# Mutating a Minibinder Against a Capnocytophaga MORN Repeat Variant

The target was a MORN repeat variant from Capnocytophaga, possibly one domain of the full protein.

Target sequence: MKRLEFIKKTGLVAVGLPLLSSFEVFSFTRGYQQVIYPPVDDRFETFDFELFEKLKKLDKDYQKNLAEGNDYVSVVLPDGTYFYIDDSSKTKDYYYIKEFPPYSYFAVAKSYDRRGYITEKGLLGEPRFWEKGRWYYFNKEGKLEKTINYDEVSKFTFEQVEDFCLSKGMKLRRGYNDGRVYTGARIERVYRPGASYNCWEIVYKRETHLDWYRLDLQTGEVLSYNKYDGFRC

Starting 82-residue minibinder: GQEELDKKIEELAMKYKEELRKAKSKEELEETYKKYMAIGDKLLREEAEDYERMMEPLTEIFEFLFDKALPKLEEELKKAGQ

This is the structural model for those sequences.
């Protein structure tokens, strides 16, 4: 009998049961863990030059990077939102914006051509570039040309991977992760048509060891688990 | 397949750990890291189905082990008056 079914069936016993109290607390706590995705729509847009100019004033390293030939900003705003904005229009014919809100596991990524016209946009998972949800691609005339829903490759969802990680006592980090020394669980959807290595990949650094899980994209079954012990005494 | 590659990475990581323990300076730790990253790179080029995908977790494992070895070395050097 499932825990919830047991609680429902015993609720009629009416003796101030701790199970009812546990059920209410448990149910209420779970409601606070919703995954919130930043919005991305399919409409045409242009590169936000005004935002770029404003953020240059906030990035202490902008002038140093510019002197080295790199025209970009990388800055965390007071509300915790991270922006990376890159003007590679002169060298690689594009502009790029990544906006990482503090409440999300995903950043909004947008690429633009030399004219500042949107070419593609969608959600990116960290720490590696993996596409989440719907991505929109635009032709040279600024018309929506193609939509790809990257979530279609896995029946086991990101929310289910999040539940798996929490069940293993892993910490999950929302928002921008500035350091490589201390991070939450690194989650990646690894997919290439026909590849034998397709999986949800999870890497988590604990105090004494590193855990590496691979989960099946369709079922969530643990395909492999590897442990790398830092040092044994 | 992937299971076999994972075992080879584990074996390589064990050898890397032993050499990290033998290092007597930060410079020797860094040399050990570079040596074993080169061995790992060659292993992945020869045996990984997707080389670039596998370089990321290999790097994470080796950096994790390095980051655990460095504080221990620094503590040992301090005890020896160095």
């Amino acid at each position: 009998m499932k825990r919830l079914e047991f609680i429902k069936k015993t609720g009629l016993v009416a003796v101030g049961l701790p199970l009812l109290s546990s059920f209410e607390v448990f149910s209420f706590t779970r409601g606070y863990q919703q995954v919130i995705y930043p919005p991305v729509d399919d409409r045409f847009e242009t590169f936000d030059f005004e935002l770029f100019e404003k953020l240059k004033k906030l990035d202490k390293d902008y002038q140093k990077n510019l002197a080295e030939g790199n025209d970009y900003v990388s800055v965390v705003l007071p509300d915790g939102t991270y922006f990376y904005i890159d003007d590679s229009s002169k060298t690689k014919d594009y502009y790029y914006i990544k906006e990482f809100p503090p409440y999300s596991y995903f950043a909004v990524a947008k690429s633009y051509d030399r004219r500042g016209y949107i070419t593609e946009k969608g959600l990116l998972g960290e720490p590696r570039f993996w596409e989440k949800g719907r991505w929109y691609y635009f032709n040279k005339e600024g018309k929506l040309e193609k939509t790809i829903n990257y979530d279609e490759v896995s029946k086991f969802t990101f929310e289910q991977v999040e539940d798996f990680c929490l069940s293993k006592g892993m910490k999950l980090r929302r928002g921008y992760n500035d350091g490589r020394v201390y991070t939450g669980a690194r989650i990646e959807r690894v997919y290439r048509p026909g590849a034998s290595y397709n999986c949800w990949e999870i890497v988590y650094k604990r105090e004494t060891h590193l855990d590496w899980y691979r989960l099946d994209l369709q079922t969530g079954e643990v395909l492999s688990y590897n442990k790398y012990d830092g040092f044994r005494c | 397949g992937q299971e076999e590659l994972d075992k080879k990475i584990e074996e390589l990581a064990m050898k890397y750990k032993e050499e990290l323990r033998k290092a007597k300076s930060k410079e020797e730790l860094e040399e050990t890291y570079k040596k074993y990253m080169a061995i790992g790179d060659k292993l992945l080029r020869e045996e990984a189905e997707d080389y670039e995908r596998m370089m990321e977790p290999l790097t994470e494992i080796f950096e994790f082990l390095f980051d655990k070895a460095l504080p221990k070395l620094e503590e040992e050097l301090k005890k020896a008056g160095q």

All structures and binding effects here were computed, not measured.

The binder's helix 3 lay across the target's strands, with E56 and E60 forming salt bridges to target R186, and M54, P57 and I61 resting against target W212. Helix 1 reached from target R214 to Y228 and F231, while the binder's loop residues E49 and D50 met target Y197. Each variant mutated the template, meaning the best design so far, and was compared with it.

## 1. E49->W/D50->M

With E49->W/D50->M in place, the binder was predicted to underperform the template badly. E49 had hydrogen-bonded to target S196, and D50 to Y197. Neither hydrophobic replacement offers a carboxylate for those bonds, and no reliable complex emerged.

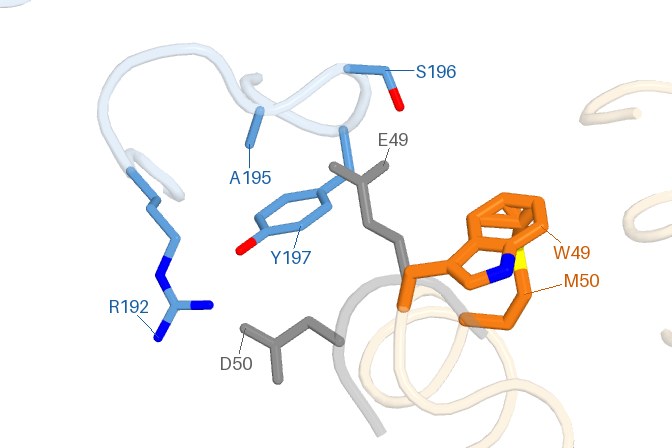
E49->W/D50->M overlaid on the template pose near target S196 and Y197, with old side chains gray, new ones orange and target residues blue. Dashes in these pictures mark polar contacts in a single prediction; the discussion ignores those that don't recur across predictions.

## 2. E60->M/K68->Q

The predicted outcome of E60->M/K68->Q was a gain in binding. M60 gave up the salt bridge to target R186 but still packed against R186 and V203, whose hydrocarbon portions may suit methionine. Q68 retained the hydrogen bond to the backbone of target E207 and added one to that of F231. An amide can both donate and accept, which fits exposed backbone. Either mutation could have been responsible, and both entered the template.

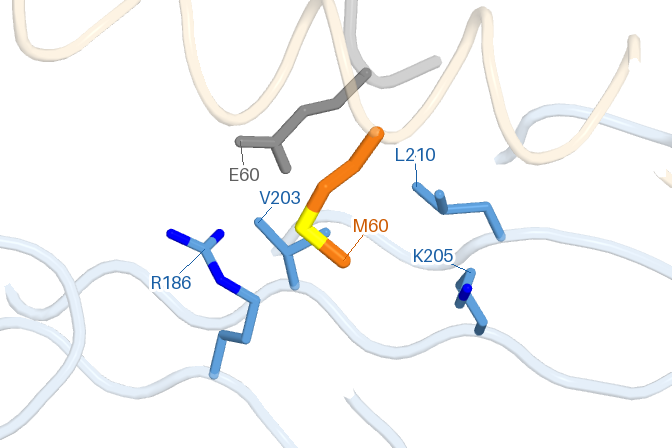
E60->M beside target R186, V203, K205 and L210.

## 3. K17->A/A69->E

K17->A/A69->E likely disfavored complex formation. K17 had bonded to the backbone of target D229 and G230 and lain against F231, whereas short A17 only touched G230. E69 lost alanine's contact with F231, as did the binder's L20. A new bond from binder R21 to G230 apparently did not compensate.

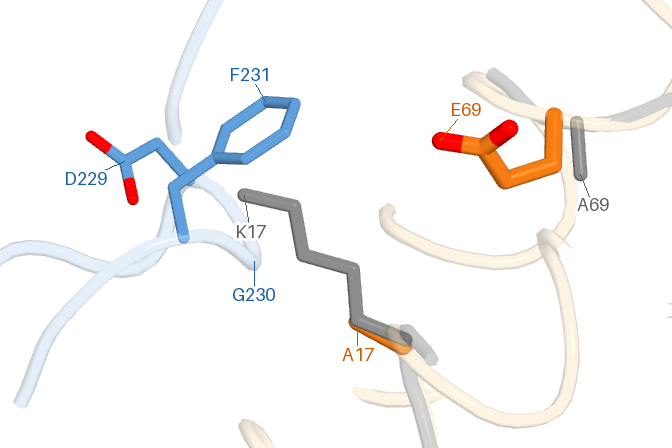
K17->A/A69->E near target D229, G230 and F231.

## 4. K17->Q/R53->E

As a variant of the template, K17->Q/R53->E was predicted to be a much weaker binder, with no dependable placement. Glutamine lacks the reach and charge K17 had brought to the D229–F231 segment. R53 had packed against target R128 and V190, and an acid there might be repelled by nearby target E188.

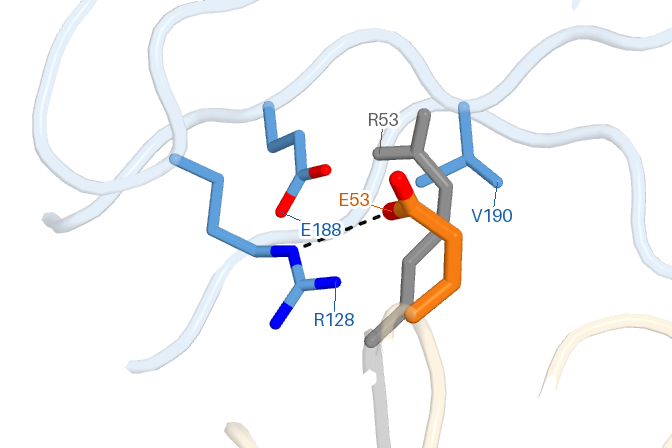
R53->E near target R128, E188 and V190.

## 5. I9->L/L65->V

With I9->L/L65->V in place, the modelled binder fell far short of the template and could not be positioned confidently. I9 had packed against target W212 and Y228, while L65 only grazed D229–F231. Both mutations preserve hydrophobicity, so shape may have mattered, but the contacts do not explain so large a loss.

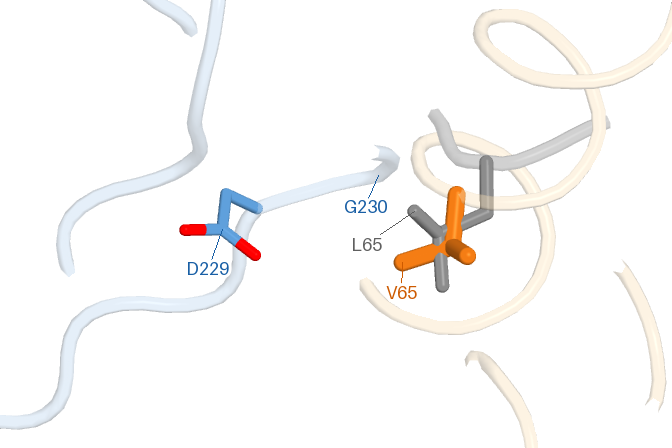
L65->V near target D229 and G230.

## 6. L65->M/Q68->E

The computed outcome of L65->M/Q68->E was a large loss of binding. M65 remained marginal, like the leucine. E68 still touched target G230 but lost both backbone hydrogen bonds. Glutamate resembles glutamine in shape yet cannot donate to a carbonyl, a plausible explanation.

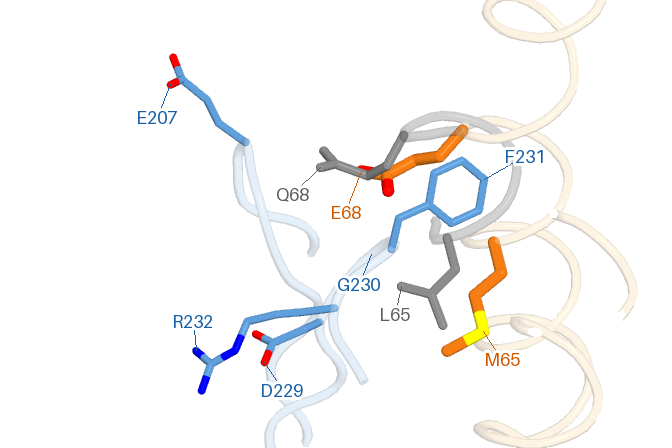
L65->M/Q68->E near target E207 and D229–R232.

## 7. E10->R/E52->D/I61->F/Q68->A

E10->R/E52->D/I61->F/Q68->A likely disfavored complex formation strongly, leaving no credible pose. E10 had brushed target Y228, and E52 had made a backbone hydrogen bond with R128. Phenylalanine may have crowded I61's place among target L210, W212 and Y228, while alanine could not make Q68's side-chain bonds.

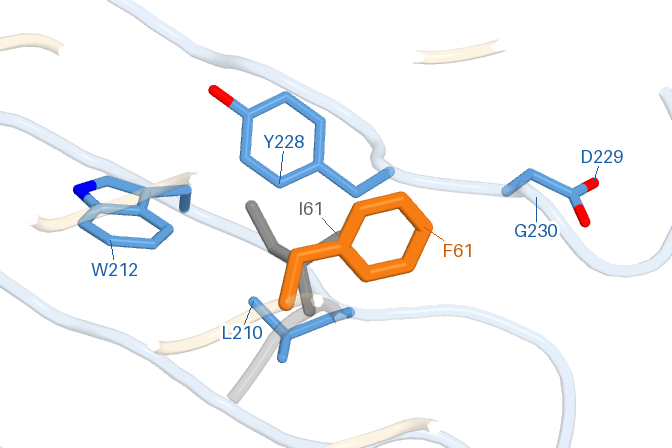
I61->F among target L210, W212 and Y228.

## 8. E56->K/A69->P

E56->K/A69->P was predicted to bind much more weakly than the template, and its placement was uncertain. Lysine put a positive charge where E56 had paired with target R186. Proline, which lacks a backbone NH, may have distorted helix 3 where A69 met target F231.

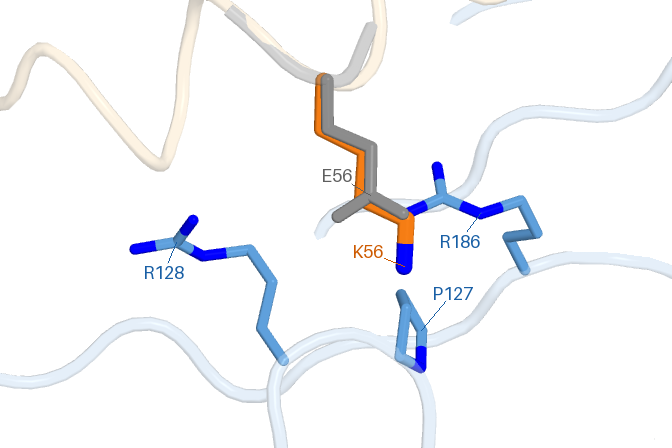
E56->K overlaid on the template pose near target P127, R128 and R186.

## 9. G1->S/E10->N/A13->V/P57->K

With G1->S/E10->N/A13->V/P57->K in place, the binder was predicted to outperform the template. K57 preserved proline's packing on target V203 and W212 and added a salt bridge to E201. Lysine suits such a site, having a hydrocarbon stem and a charged tip. N10 hydrogen-bonded to target N226 and Y228, which E10 had scarcely reached. V13 stayed against Y228, and S1, like glycine, made no lasting contact. Their separate contributions were unresolved, and all four were carried forward.

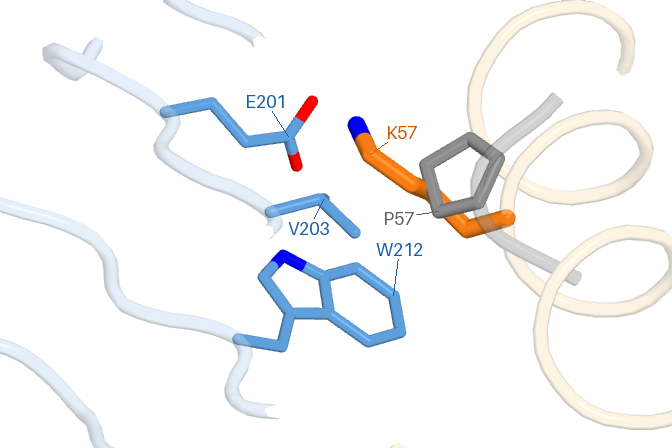
P57->K beside target E201, V203 and W212.

## 10. D50->A/R53->W/F64->H/Q68->E

The predicted outcome of D50->A/R53->W/F64->H/Q68->E was a steep loss of binding, without a trustworthy pose. Alanine shortened the side chain against target Y197, and tryptophan could not reproduce R53's salt bridge to E201. Histidine made F64's position against target K205, H209 and L210 more polar, and residue 68 again lost its amide.

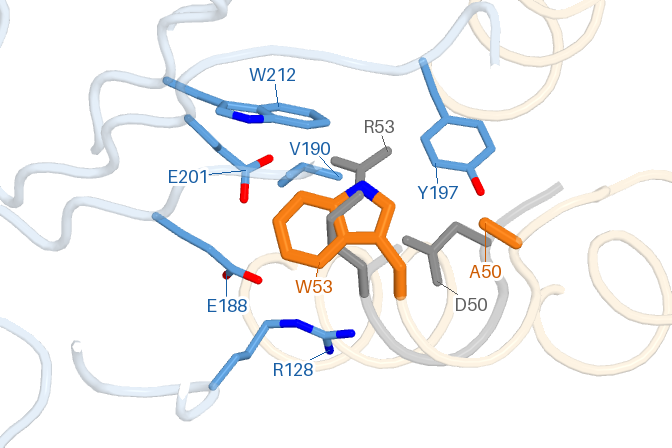
D50->A/R53->W near target R128, V190, Y197 and E201.

## 11. L20->K/D50->Y

L20->K/D50->Y likely hindered complex formation severely, and no reliable arrangement was found. L20 had packed on target F231, and D50 on Y197. Charge beside the first ring or extra bulk beside the second could have been responsible.

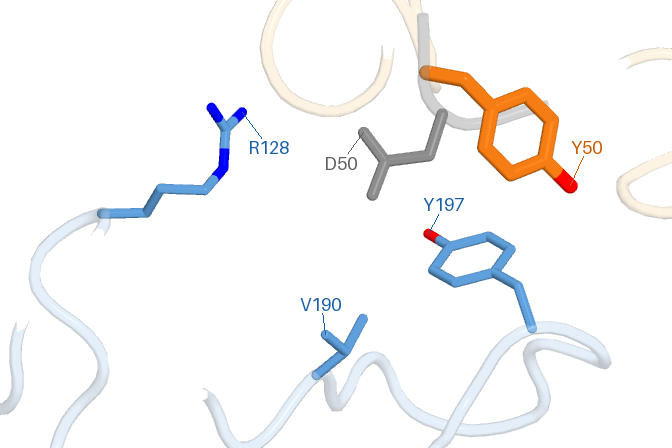
D50->Y near target R128, V190 and Y197.

## 12. E49->K/K57->E

As a variant of the template, E49->K/K57->E was predicted to be a far weaker binder, with no convincing pose. E49 had bonded to target S196, and K57 had paired with E201. Reversing the latter charge would set two carboxylates together, presumably turning attraction into repulsion.

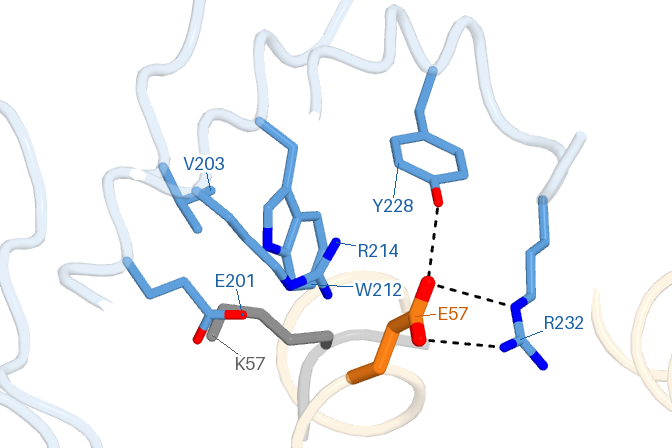
K57->E near target E201, V203, W212 and R214.

## 13. M60->E/Q68->D

With M60->E/Q68->D in place, the binder was predicted to perform far below the template. M60 had packed against target Y182, R186 and V203, and Q68 had bridged E207 and F231. The binder shifted, neither acid held a contact, and its K17 left F231. Because E60 had made a salt bridge in the starting design, the short, non-donating D68 was a plausible contributor.

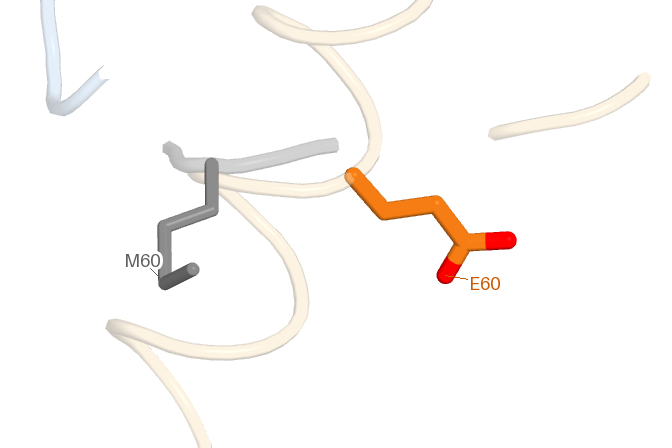
M60->E with the template overlaid on the variant's pose and no target residue near enough to draw.

## 14. R21->K/K57->Y/F66->Y/Q68->N

The modelled outcome of R21->K/K57->Y/F66->Y/Q68->N was a major loss of binding, with the pose unresolved. R21 had leaned on target F231, whereas F66 had no regular target contact. Tyrosine removed K57's charge opposite E201. Asparagine kept the amide at 68 but may have been too short to span E207 and F231.

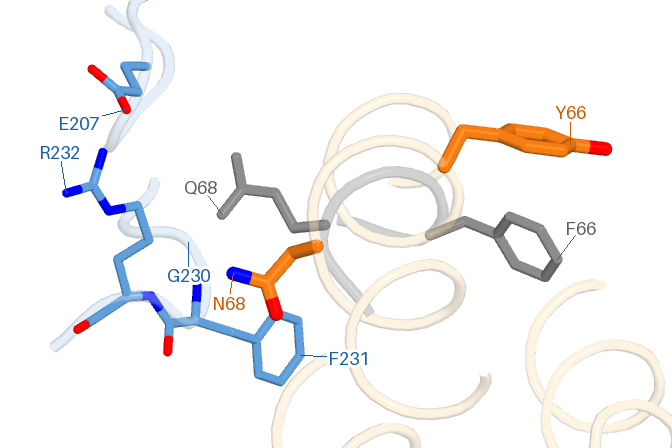
F66->Y/Q68->N overlaid on the template pose near target E207 and G230–R232.

## 15. Q2->D/N10->Y/R53->V/F64->E

Q2->D/N10->Y/R53->V/F64->E likely worked heavily against complex formation, and no dependable pose resulted. Q2 had touched target R214. The other mutations removed the amide bonded to N226 and Y228, a salt bridge to E201, and the ring against L210, so several losses may have combined.

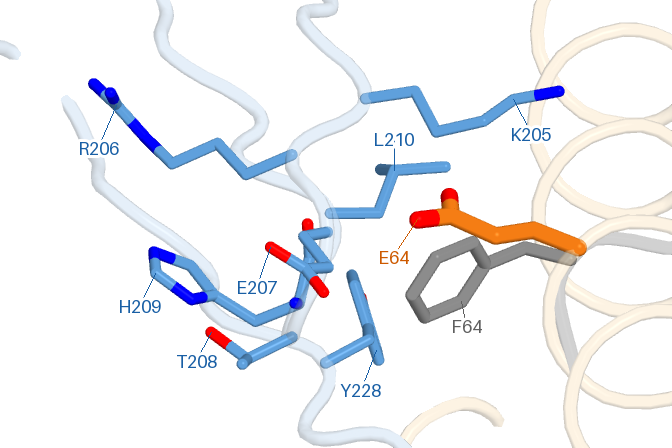
F64->E overlaid on the template pose near target K205–L210 and Y228.

## 16. K17->W/L20->Y/D50->I/E52->Y

K17->W/L20->Y/D50->I/E52->Y was predicted to be much weaker than the template and could not be placed reliably. Large rings at 17 and 20 may have crowded target F231 while sacrificing K17's backbone bonds. D50 had contacted target Y197, and E52 had only skimmed R128.

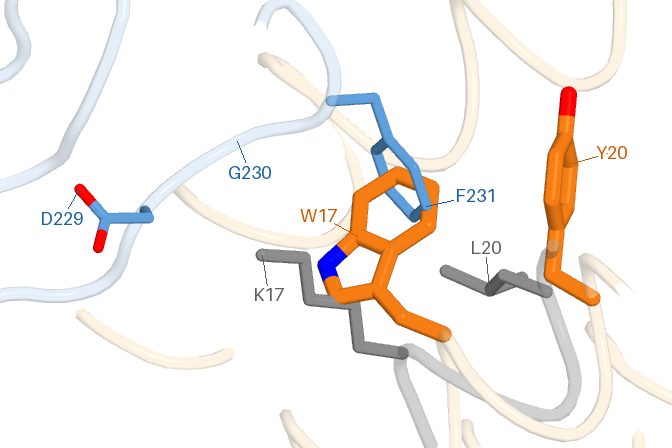
K17->W/L20->Y overlaid on the template pose near target D229–F231.

## 17. M60->V/L65->Q

With M60->V/L65->Q in place, the binder was predicted to underperform the template. Shorter V60 touched target Y182 and W212 but no longer R186 or V203. Q65 traded leucine's packing on F231 for a bond to the backbone of D229. Meanwhile, binder K17 lost its hold on D229–F231, so the new bond may have come at a greater cost.

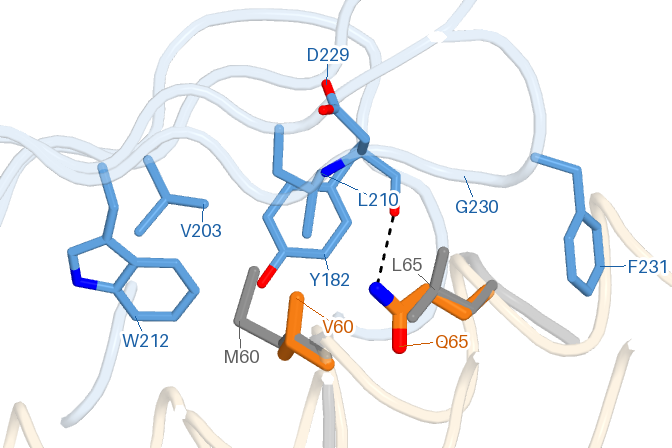
M60->V/L65->Q near target Y182, V203, W212 and D229–F231.

## 18. E49->R/F64->R

The predicted outcome of E49->R/F64->R was a large loss of binding, with no well-defined complex. Arginine replaced the acid bonded to target S196. At 64, it exchanged an aromatic ring for a positive charge beside target K205 and hydrophobic L210, probably a poor match for both.

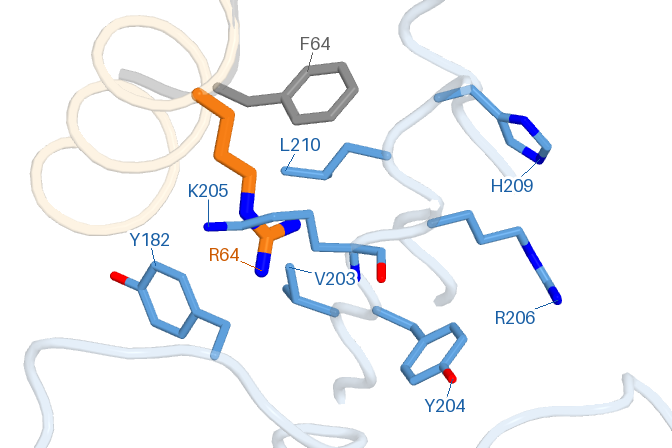
F64->R overlaid on the template pose near target K205, H209 and L210.

## The final design

Variant 9 was the best overall, carrying G1->S/E10->N/A13->V/P57->K/E60->M/K68->Q. It was predicted to bind far better than the start, through a confidently modelled interface.

Final sequence: SQEELDKKINELVMKYKEELRKAKSKEELEETYKKYMAIGDKLLREEAEDYERMMEKLTMIFEFLFDQALPKLEEELKKAGQ

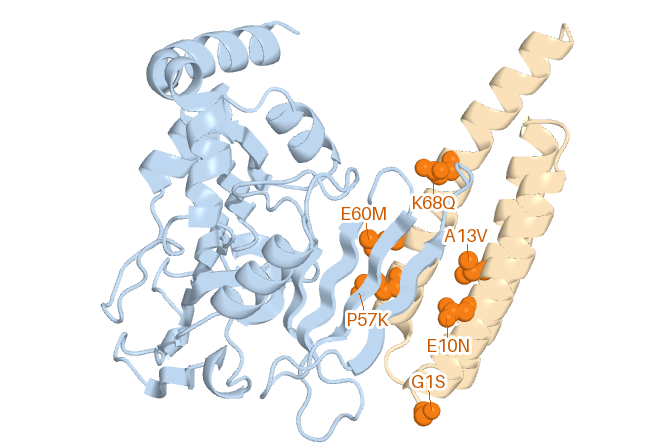
The final complex, with the target pale blue, the binder pale orange and side chains differing from the start as orange spheres.

## What this target wants

Mutations always came in groups, so individual preferences remain inferences. Along helix 3, the predictions favored hydrophobic M54, M60, I61 and F64 over target V203, L210 and W212. Around these they favored matched charges: binder R53 and K57 toward target E201, and E56 toward R186.

At the target's D229–F231 segment, they favored long hydrogen-bond donors, K17 and Q68, with L20, L65 and A69 packing against F231. Binder N10 and V13 suited target Y228, and the acidic E49 and D50 were best retained beside Y197.

The predictions argued against reversing the paired charges, placing an acid or shorter side chain at 68, putting polar residues at 64, and adding bulky rings at 17, 20 or 50.